Engineer: What surface of the target does the binder cover?

Analyst: It covers a stretch of beta strands and the neighbouring loops and helices, with both charged and hydrophobic side chains, on a PAS domain-containing protein from Kiloniella.

Engineer: Here is the target sequence: MFLSAQSDLTELEKYPRLRQSWQWYSDLCAKLGRIPARQDINPADIKFALGYELLVEINRESKNPRVRLIGVVTEEFFKLANGRHAGKDYDTFLTEESQIAASEKLTESLDQGQPIFGTATYTRKDGRRFGYVRIIFPLQSQNDEPEMVFLIFQDFTENEDREIGAQKEEAMKRWS

The starting design is this 64-residue minibinder: SDVSFVLEYDPDRGRVRIDAYDADGRRLARFDAPDDSADARRHFAAYSPSPEALLAYILEWDAR

Backbone model:
């Protein structure tokens, strides 16, 4: 069983980076008259989010997305290969259930042609869980290029275990 | 190709760094410049073409 992300945009005001990201993407779509392609993204326009980004290549058949570009903060929270990653498929660091759930949410954004905002919790192959709040932005694919999505993350929580473990840890400190 | 990128931005120093990696995790090249430089502005635009074009740009920069 996997946990699905929340897509209620009314909560967006709690997350300044994501709120700014939403505005940036909306303005870009309005300027282009379409959703952006990867080449339409200018990182200089999103300096407030650099380090918190993720560019993912989609594979609908395998449901095994591939990391193409990752901000250093996002990489640290995903714990990919000790501070670096190299074309990593999601199945290298997530359980199969979490990999498939993540892939389905990413492709949902593409199918709708609209951003998806929400929380998500996934399980790494080492059994540890991690959570985050992010927006998934769909990108227009070109002729011979794979489908892609662009994500910007707000503050990460360590995992579902972070929420439970941190709450237990704080409780033990205060009650012991 | 199986090239991927890690981007770091230091807002306090106004610098952007992008490292390109191969499938084995070996660093192929590094871009590192002030965020207001002509090279950084061109690099930011280089997001546009493709992973291969971005790698070619970073390799050219790194060879300078």
């Amino acid at each position: 069983m996997f946990l699905s992300a929340q897509s209620d945009l009314t909560e967006l005001e709690k997350y300044p980076r994501l709120r700014q990201s939403w505005q940036w993407y909306s303005d870009l779509c309005a300027k282009l008259g379409r959703i952006p392609a990867r080449q339409d993204i200018n990182p200089a326009d999103i300096k407030f989010a650099l380090g918190y980004e993720l560019l993912v290549e989609i594979n609908r058949e395998s449901k095994n997305p591939r990391v193409r570009l990752i901000g250093v903060v996002t990489e640290e929270f995903f714990k990919l290969a000790n501070g670096r990653h190299a074309g990593k498929d999601y199945d290298t660091f997530l359980t199969e259930e979490s990999q498939i759930a993540a892939s389905e949410k990413l492709t949902e954004s593409l199918d709708q042609g609209q951003p998806i905002f929400g929380t998500a919790t996934y399980t790494r192959k080492d059994g540890r869980r991690f959570g985050y709040v992010r927006i998934i932005f769909p990108l227009q694919s070109q002729n011979d290029e794979p489908e892609m999505v662009f994500l910007i993350f707000q503050d990460f929580t360590e995992n579902e275990d972070r929420e439970i473990g941190a709450q237990k840890e704080e409780a033990m400190k205060r009650w012991s | 190709s199986d090239v991927s990128f890690v981007l770091e931005y230091d807002p306090d120093r106004g610098r952007v760094r992008i490292d390109a990696y191969d499938a084995d995790g070996r660093r192929l090249a590094r871009f590192d410049a002030p965020d207001d430089s002509a090279d950084a502005r061109r690099h930011f635009a280089a997001y546009s073409p493709s992973p291969e074009a971005l790698l070619a740009y970073i390799l050219e920069w790194d060879a300078r």

How much is known about the pair?

Analyst: Every structure and every effect on binding is a computational judgment from a structure prediction model, with nothing measured. The starting design has no reliable placement on the target. Each round is compared with the baseline, the best design so far.

Engineer: What happens with Ser1 to Glu at the binder's tip, plus Tyr21 to Asn in its second strand?

Analyst: The pair is predicted to be deleterious. Neither version settles into a trustworthy position, so there are no contacts to explain why.

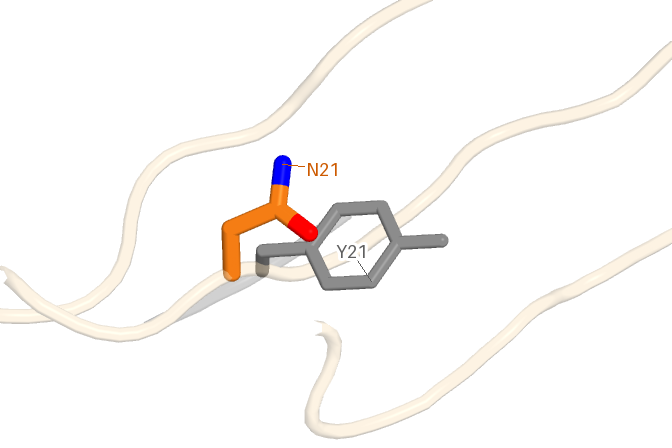
Tyr21 to Asn, with the old binder overlaid on the new pose, the old side chain gray and the new one orange; target residues, blue in close-ups, are too distant to appear. Throughout, dashed lines are the polar contacts of just the one model drawn; some don't hold up in repeat predictions, and the text doesn't count them.

Engineer: And Asp22 to Ala in that strand, with Ala23 to Ile in the following loop?

Analyst: That design is less likely to bind, by the model. It loses a charge and gains hydrophobic bulk, but its placement remains too uncertain to interpret.

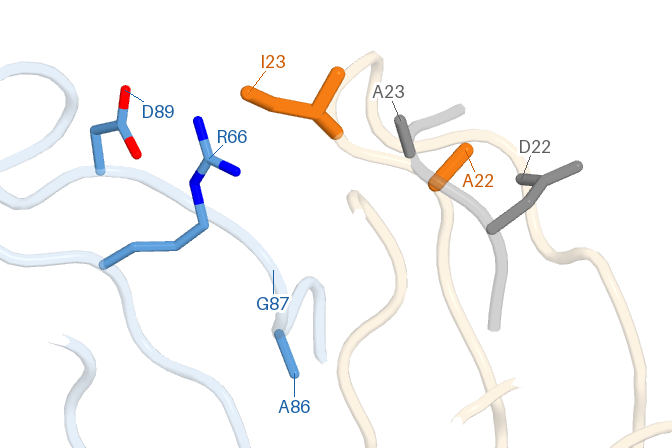
Asp22 to Ala and Ala23 to Ile, with target Arg66, Ala86, Gly87 and Asp89.

Engineer: What about Asp22 to Gln alone?

Analyst: It is predicted to be deleterious. Both designs lacking this aspartate fall behind, which may mean it is useful, though no dependable contact shows how.

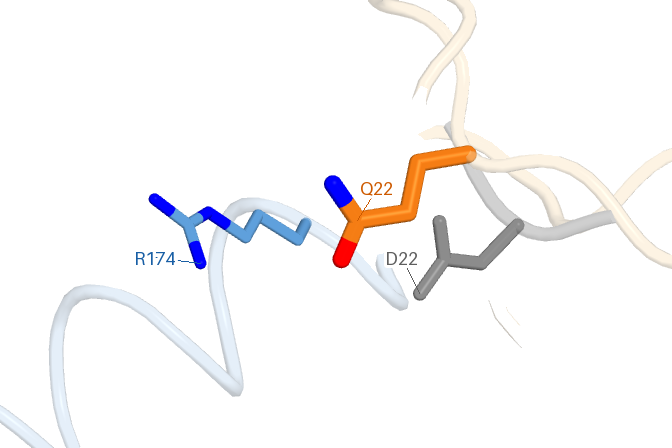
Asp22 to Gln near target Arg174, with the old binder overlaid on the new pose.

Engineer: How do Ser4 to Asp and Glu8 to Arg fare, in the binder's first strand?

Analyst: Together they make binding less likely, by the model. They rearrange charge along the strand, but the complex stays unresolved and neither can be singled out.

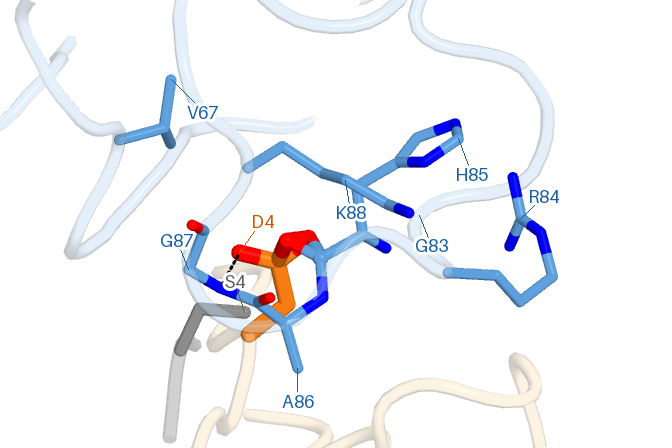
Ser4 to Asp, with target Val67 and the stretch from Gly83 to Lys88.

Engineer: And Phe5 to Val, in the same strand?

Analyst: This substitution is predicted to be deleterious. Losing the aromatic ring could cost packing, but without a credible pose that is conjecture.

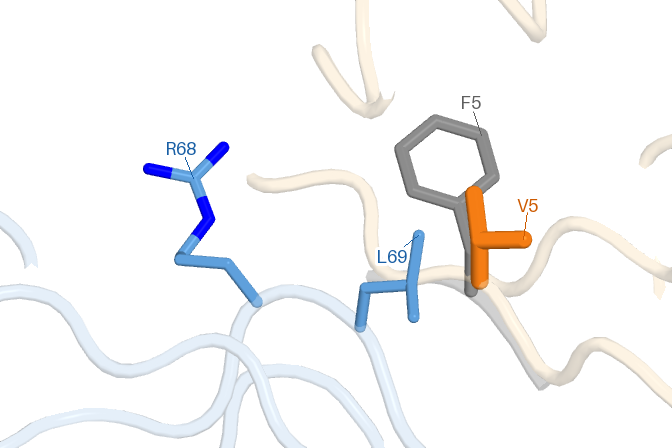
Phe5 to Val beside target Arg68 and Leu69.

Engineer: What comes of Val6 to Arg in the first strand and Pro34 to Asp in the third?

Analyst: The result is less likely to bind, by the model. Two nonpolar residues become charged, with no reliable interface to account for the effect. The starting design remains the baseline.

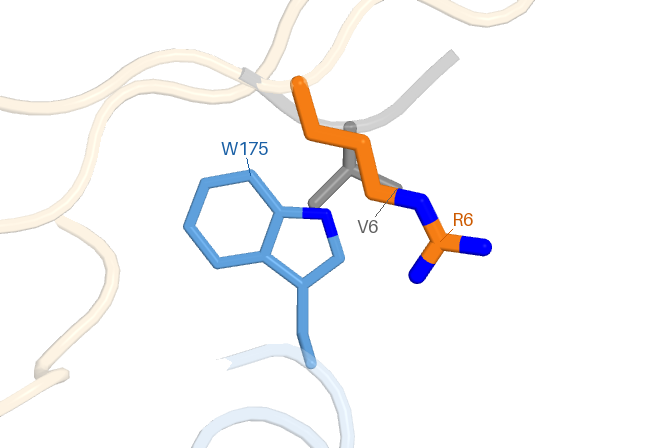
Val6 to Arg near target Trp175, with the old binder overlaid on the new pose.

Engineer: What about Pro51 to Ser, in the binder's second helix?

Analyst: The design is far more likely to bind, by the model, and becomes the baseline. It now takes a defined position, with Ser51 hydrogen bonding to target Arg38. Serine offers a hydroxyl that proline lacks and also frees the backbone from proline's ring, so either change could contribute.

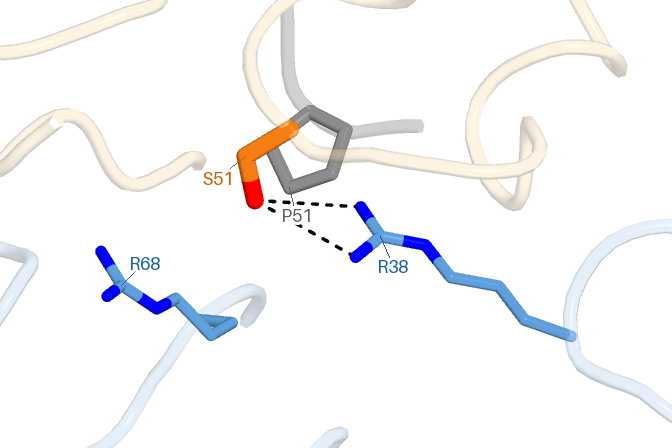
Pro51 to Ser, with target Arg38 and Arg68.

Engineer: And Val3 to Phe in the first strand, with Pro49 to Ala in the first helix?

Analyst: They are predicted to be beneficial, and both carry forward. Position 3 keeps its backbone hydrogen bond to target Arg68. Pro49 only grazes target Arg38, Gln39 and Glu145, and Ala49 has no lasting contact here. Next door, however, binder Ser48 gains hydrogen bonds to the backbones of target Gln39 and Ile41. Removing proline may let the helix settle, although this round cannot separate the two substitutions.

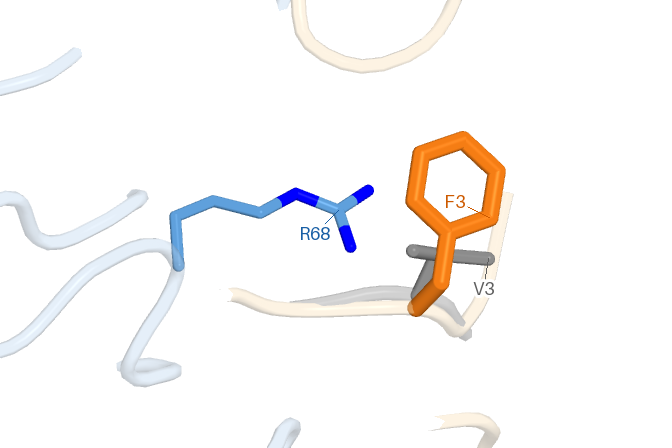
Val3 to Phe beside target Arg68.

Engineer: How about Tyr21 to His together with Ala49 to Leu?

Analyst: That combination is predicted to be strongly deleterious. Position 21 shifts from target Ala86 to Gly83, and Leu49 just brushes target Arg38. Binder Ala23 and Tyr47 gain contacts with target Lys88 and Ile41, respectively, but binder Ser48 loses those hydrogen bonds and binder Asp35 stops resting against target Lys47. Disturbance around Ser48 is a plausible cause.

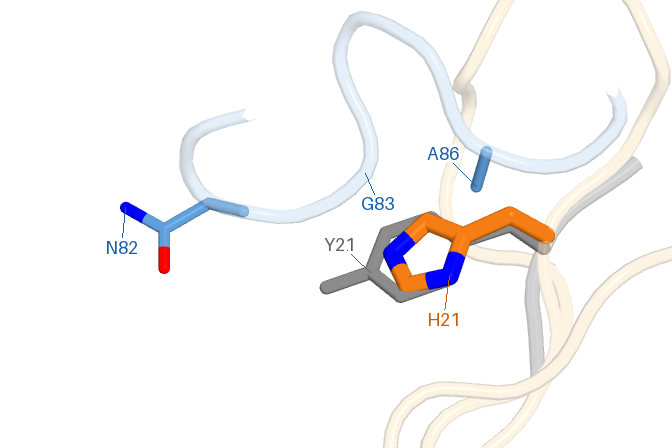
Tyr21 to His, with target Asn82, Gly83 and Ala86.

Engineer: What if Glu8 to Arg is paired with Ala23 to Asp?

Analyst: By the model, this design is more likely to bind, so it becomes the baseline. Where Ala23 has no persistent partner, Asp23 forms a salt bridge with target Arg66 and a backbone hydrogen bond to target Lys88. Arg8 lies against target Val72, as the glutamate does, and also reaches target Trp175. At target Arg68, a salt bridge from binder Asp2 appears while a backbone bond from binder Ser1 disappears. Matching acids to arginines probably helps, but neither substitution is isolated.

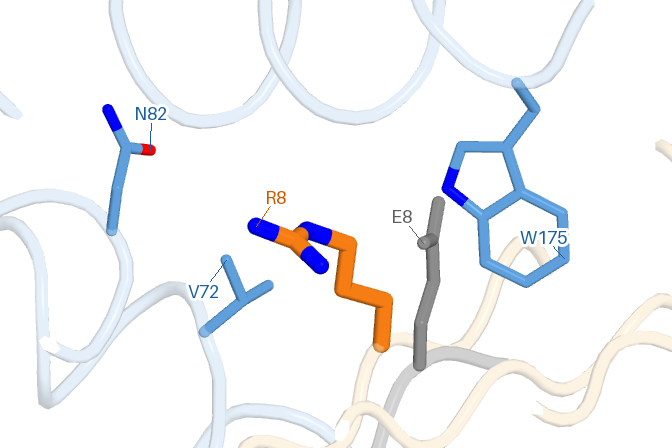
Glu8 to Arg, with target Val72, Asn82 and Trp175.

Engineer: And Ala29 to Gly, in the binder's third strand?

Analyst: It is predicted to be beneficial and is kept. Neither residue touches the target consistently, so the contacts leave this gain unexplained.

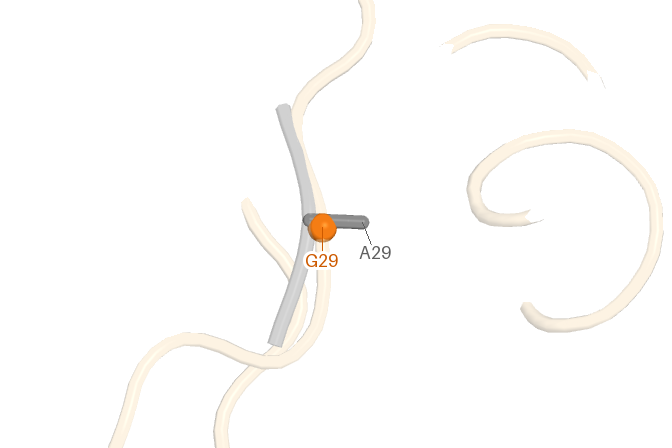
Ala29 to Gly, with no target residue near enough to draw.

Engineer: What does Ser4 to Thr do?

Analyst: It is predicted to be neutral, so serine stays. Ser4 sits against target Arg68, Ala86 and Gly87 and hydrogen bonds to the Gly87 backbone. Threonine retains the hydroxyl and that bond, and adds bonds to target Arg66 and Val67, while binder Tyr21 leaves target Ala86. Extra hydrogen bonds need not improve a design, perhaps because they replace bonds to water.

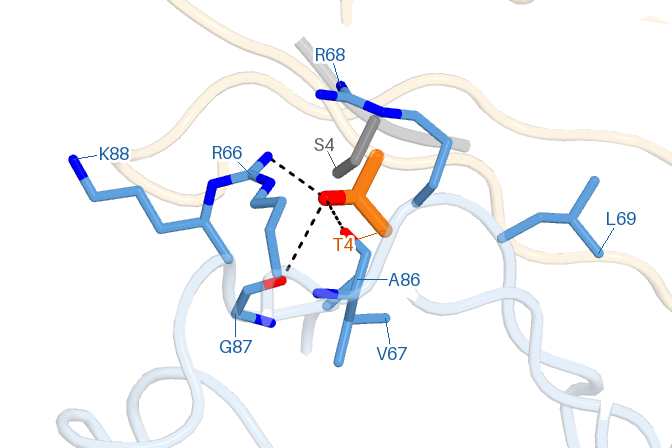
Ser4 to Thr, with target Arg66 through Leu69 and Ala86 through Lys88.

Engineer: And Ser48 to His, in the first helix?

Analyst: The binder is much less likely to bind, by the model. Serine nestles against target Gln39 and hydrogen bonds to the backbone of target Ile41. Histidine has only a backbone bond to Gln39. Elsewhere, binder Asp10 meets target Trp175 and binder Tyr21 leaves target Ala86. The likely lesson is that a ring cannot stand in for a small hydroxyl so close to the target's backbone.

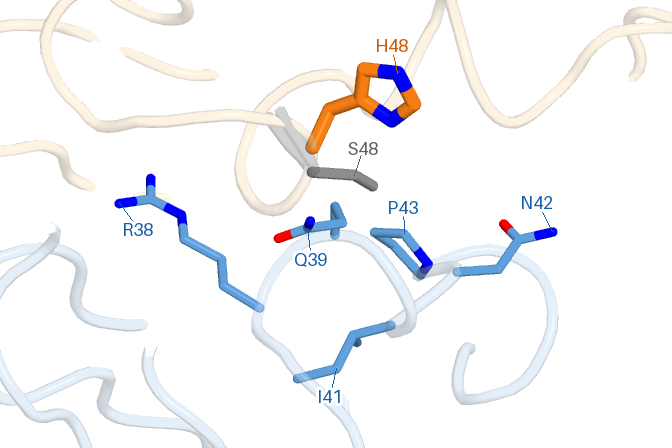
Ser48 to His, with target Arg38, Gln39, Ile41, Asn42 and Pro43.

Engineer: How does Tyr21 to Ile compare with the baseline?

Analyst: It is about as likely to bind, by the model, and is not adopted. The tyrosine's packing against target Ala86 gives way to a glancing touch on target Gly83. That packing therefore seems dispensable, which suggests its loss is not the main problem in either histidine design.

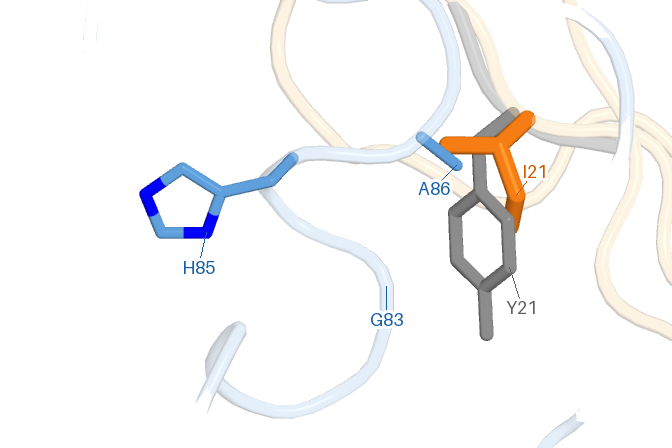
Tyr21 to Ile, with target Gly83, His85 and Ala86.

Engineer: What about Leu7 to Met in the first strand and Phe44 to Leu in the first helix?

Analyst: These are predicted to be deleterious together. Position 7 keeps its backbone bonds to target Ile70 and Val72, but its side chain trades the target's hydrophobic Leu50 for charged Glu53. Phe44 covers target Pro43 and Ala44, whereas the smaller leucine reaches only Pro43. Binder Asp2 also loses its packing against target Arg66. Poorer hydrophobic coverage at either substituted position could be responsible.

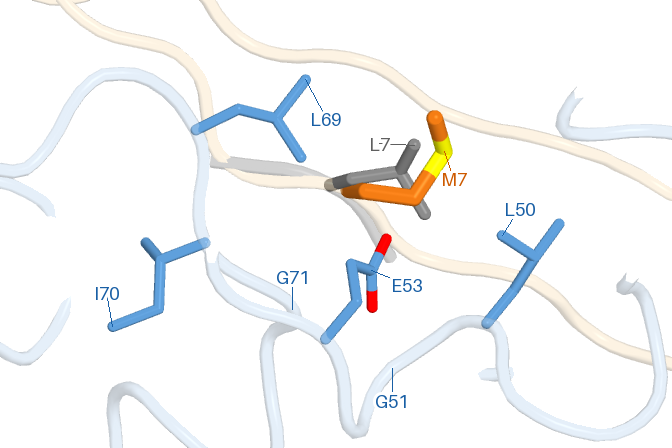
Leu7 to Met, with target Leu50, Gly51, Glu53 and Leu69 through Gly71.

Engineer: And His43 to Leu in the first helix, with Glu60 to Asp in the second?

Analyst: The pair makes binding more likely, by the model, and joins the baseline. Neither position holds a target contact before or after. Binder Ser4 and Tyr21 even lose packing against target Arg68 and Ala86, respectively, so the contacts do not explain the improvement.

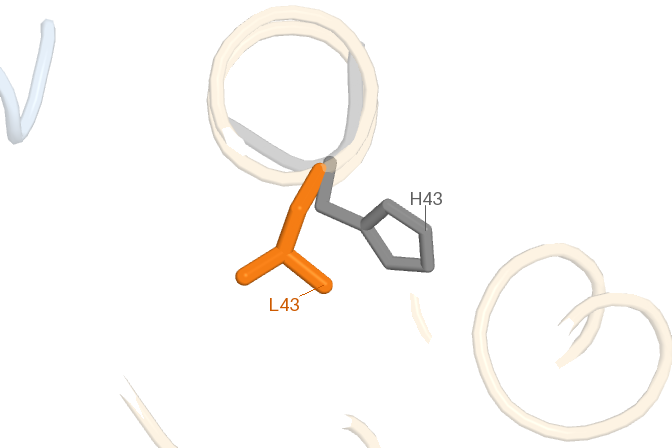
His43 to Leu, with no target residue close enough to show.

Engineer: What happens with Asp35 to Tyr in a binder loop, plus Ser48 to Trp?

Analyst: They are predicted to be strongly deleterious. Tyr35 lies against target Lys47 and Leu50 and bonds to the backbone of target Ala44, but gives up the aspartate's salt bridge to Lys47. Trp48 spreads over target Arg38, Ile41, Pro43 and Phe150 without serine's hydrogen bond. Binder Asp23 also loses its salt bridge to target Arg66, binder Asp2 its packing there, and binder Ala49 its backbone bond to target Gln39. Added bulk seems a poor exchange for these polar links, though the blame cannot be divided.

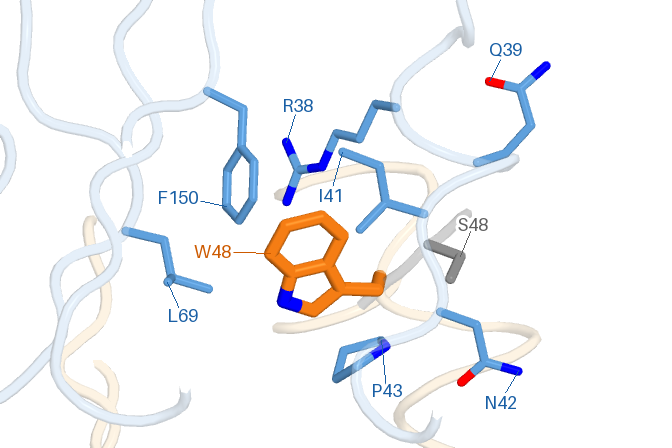
Ser48 to Trp, with target Arg38, Gln39, Ile41, Pro43, Leu69 and Phe150.

Engineer: Which design is best overall?

Analyst: The one carrying Val3 to Phe, Glu8 to Arg, Ala23 to Asp, Ala29 to Gly, His43 to Leu, Pro49 to Ala, Pro51 to Ser and Glu60 to Asp. By the model, it is far more likely to bind than the start, and its interface is confidently predicted. Its sequence is: SDFSFVLRYDPDRGRVRIDAYDDDGRRLGRFDAPDDSADARRLFAAYSASSEALLAYILDWDAR

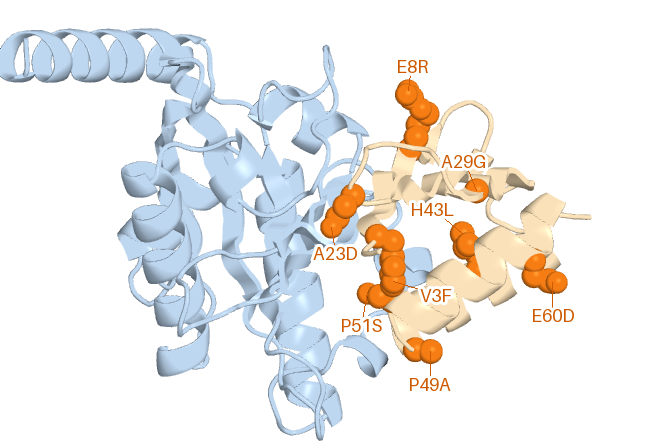
The final complex, with the target pale blue, the binder pale orange and side chains that differ from the start as orange spheres.

Engineer: So what does this target want from a binder?

Analyst: The predictions favor a strand that pairs with the target's backbone at Arg68, Ile70 and Val72, here through binder Phe5 and Leu7. Their hydrophobic side chains cover target Leu69 and Leu50, while the binder's aromatic Phe44 and Tyr47 cover target Pro43. They also favor acids facing the target's basic residues: binder Asp2 and Asp23 at target Arg66, Asp2 also at target Arg68, and binder Asp35 at target Lys47. The clearest evidence from single substitutions is for small hydroxyl side chains, with binder Ser51 bonding to target Arg38 and binder Ser48 to the backbone of target Ile41.

The predictions argue against proline at binder position 51, bulky rings at 48 and, more tentatively, leucine at 49 or reduced hydrophobic coverage at 7 and 44. They favor preserving the serine hydrogen bonds and the salt bridges over adding bulk at their expense.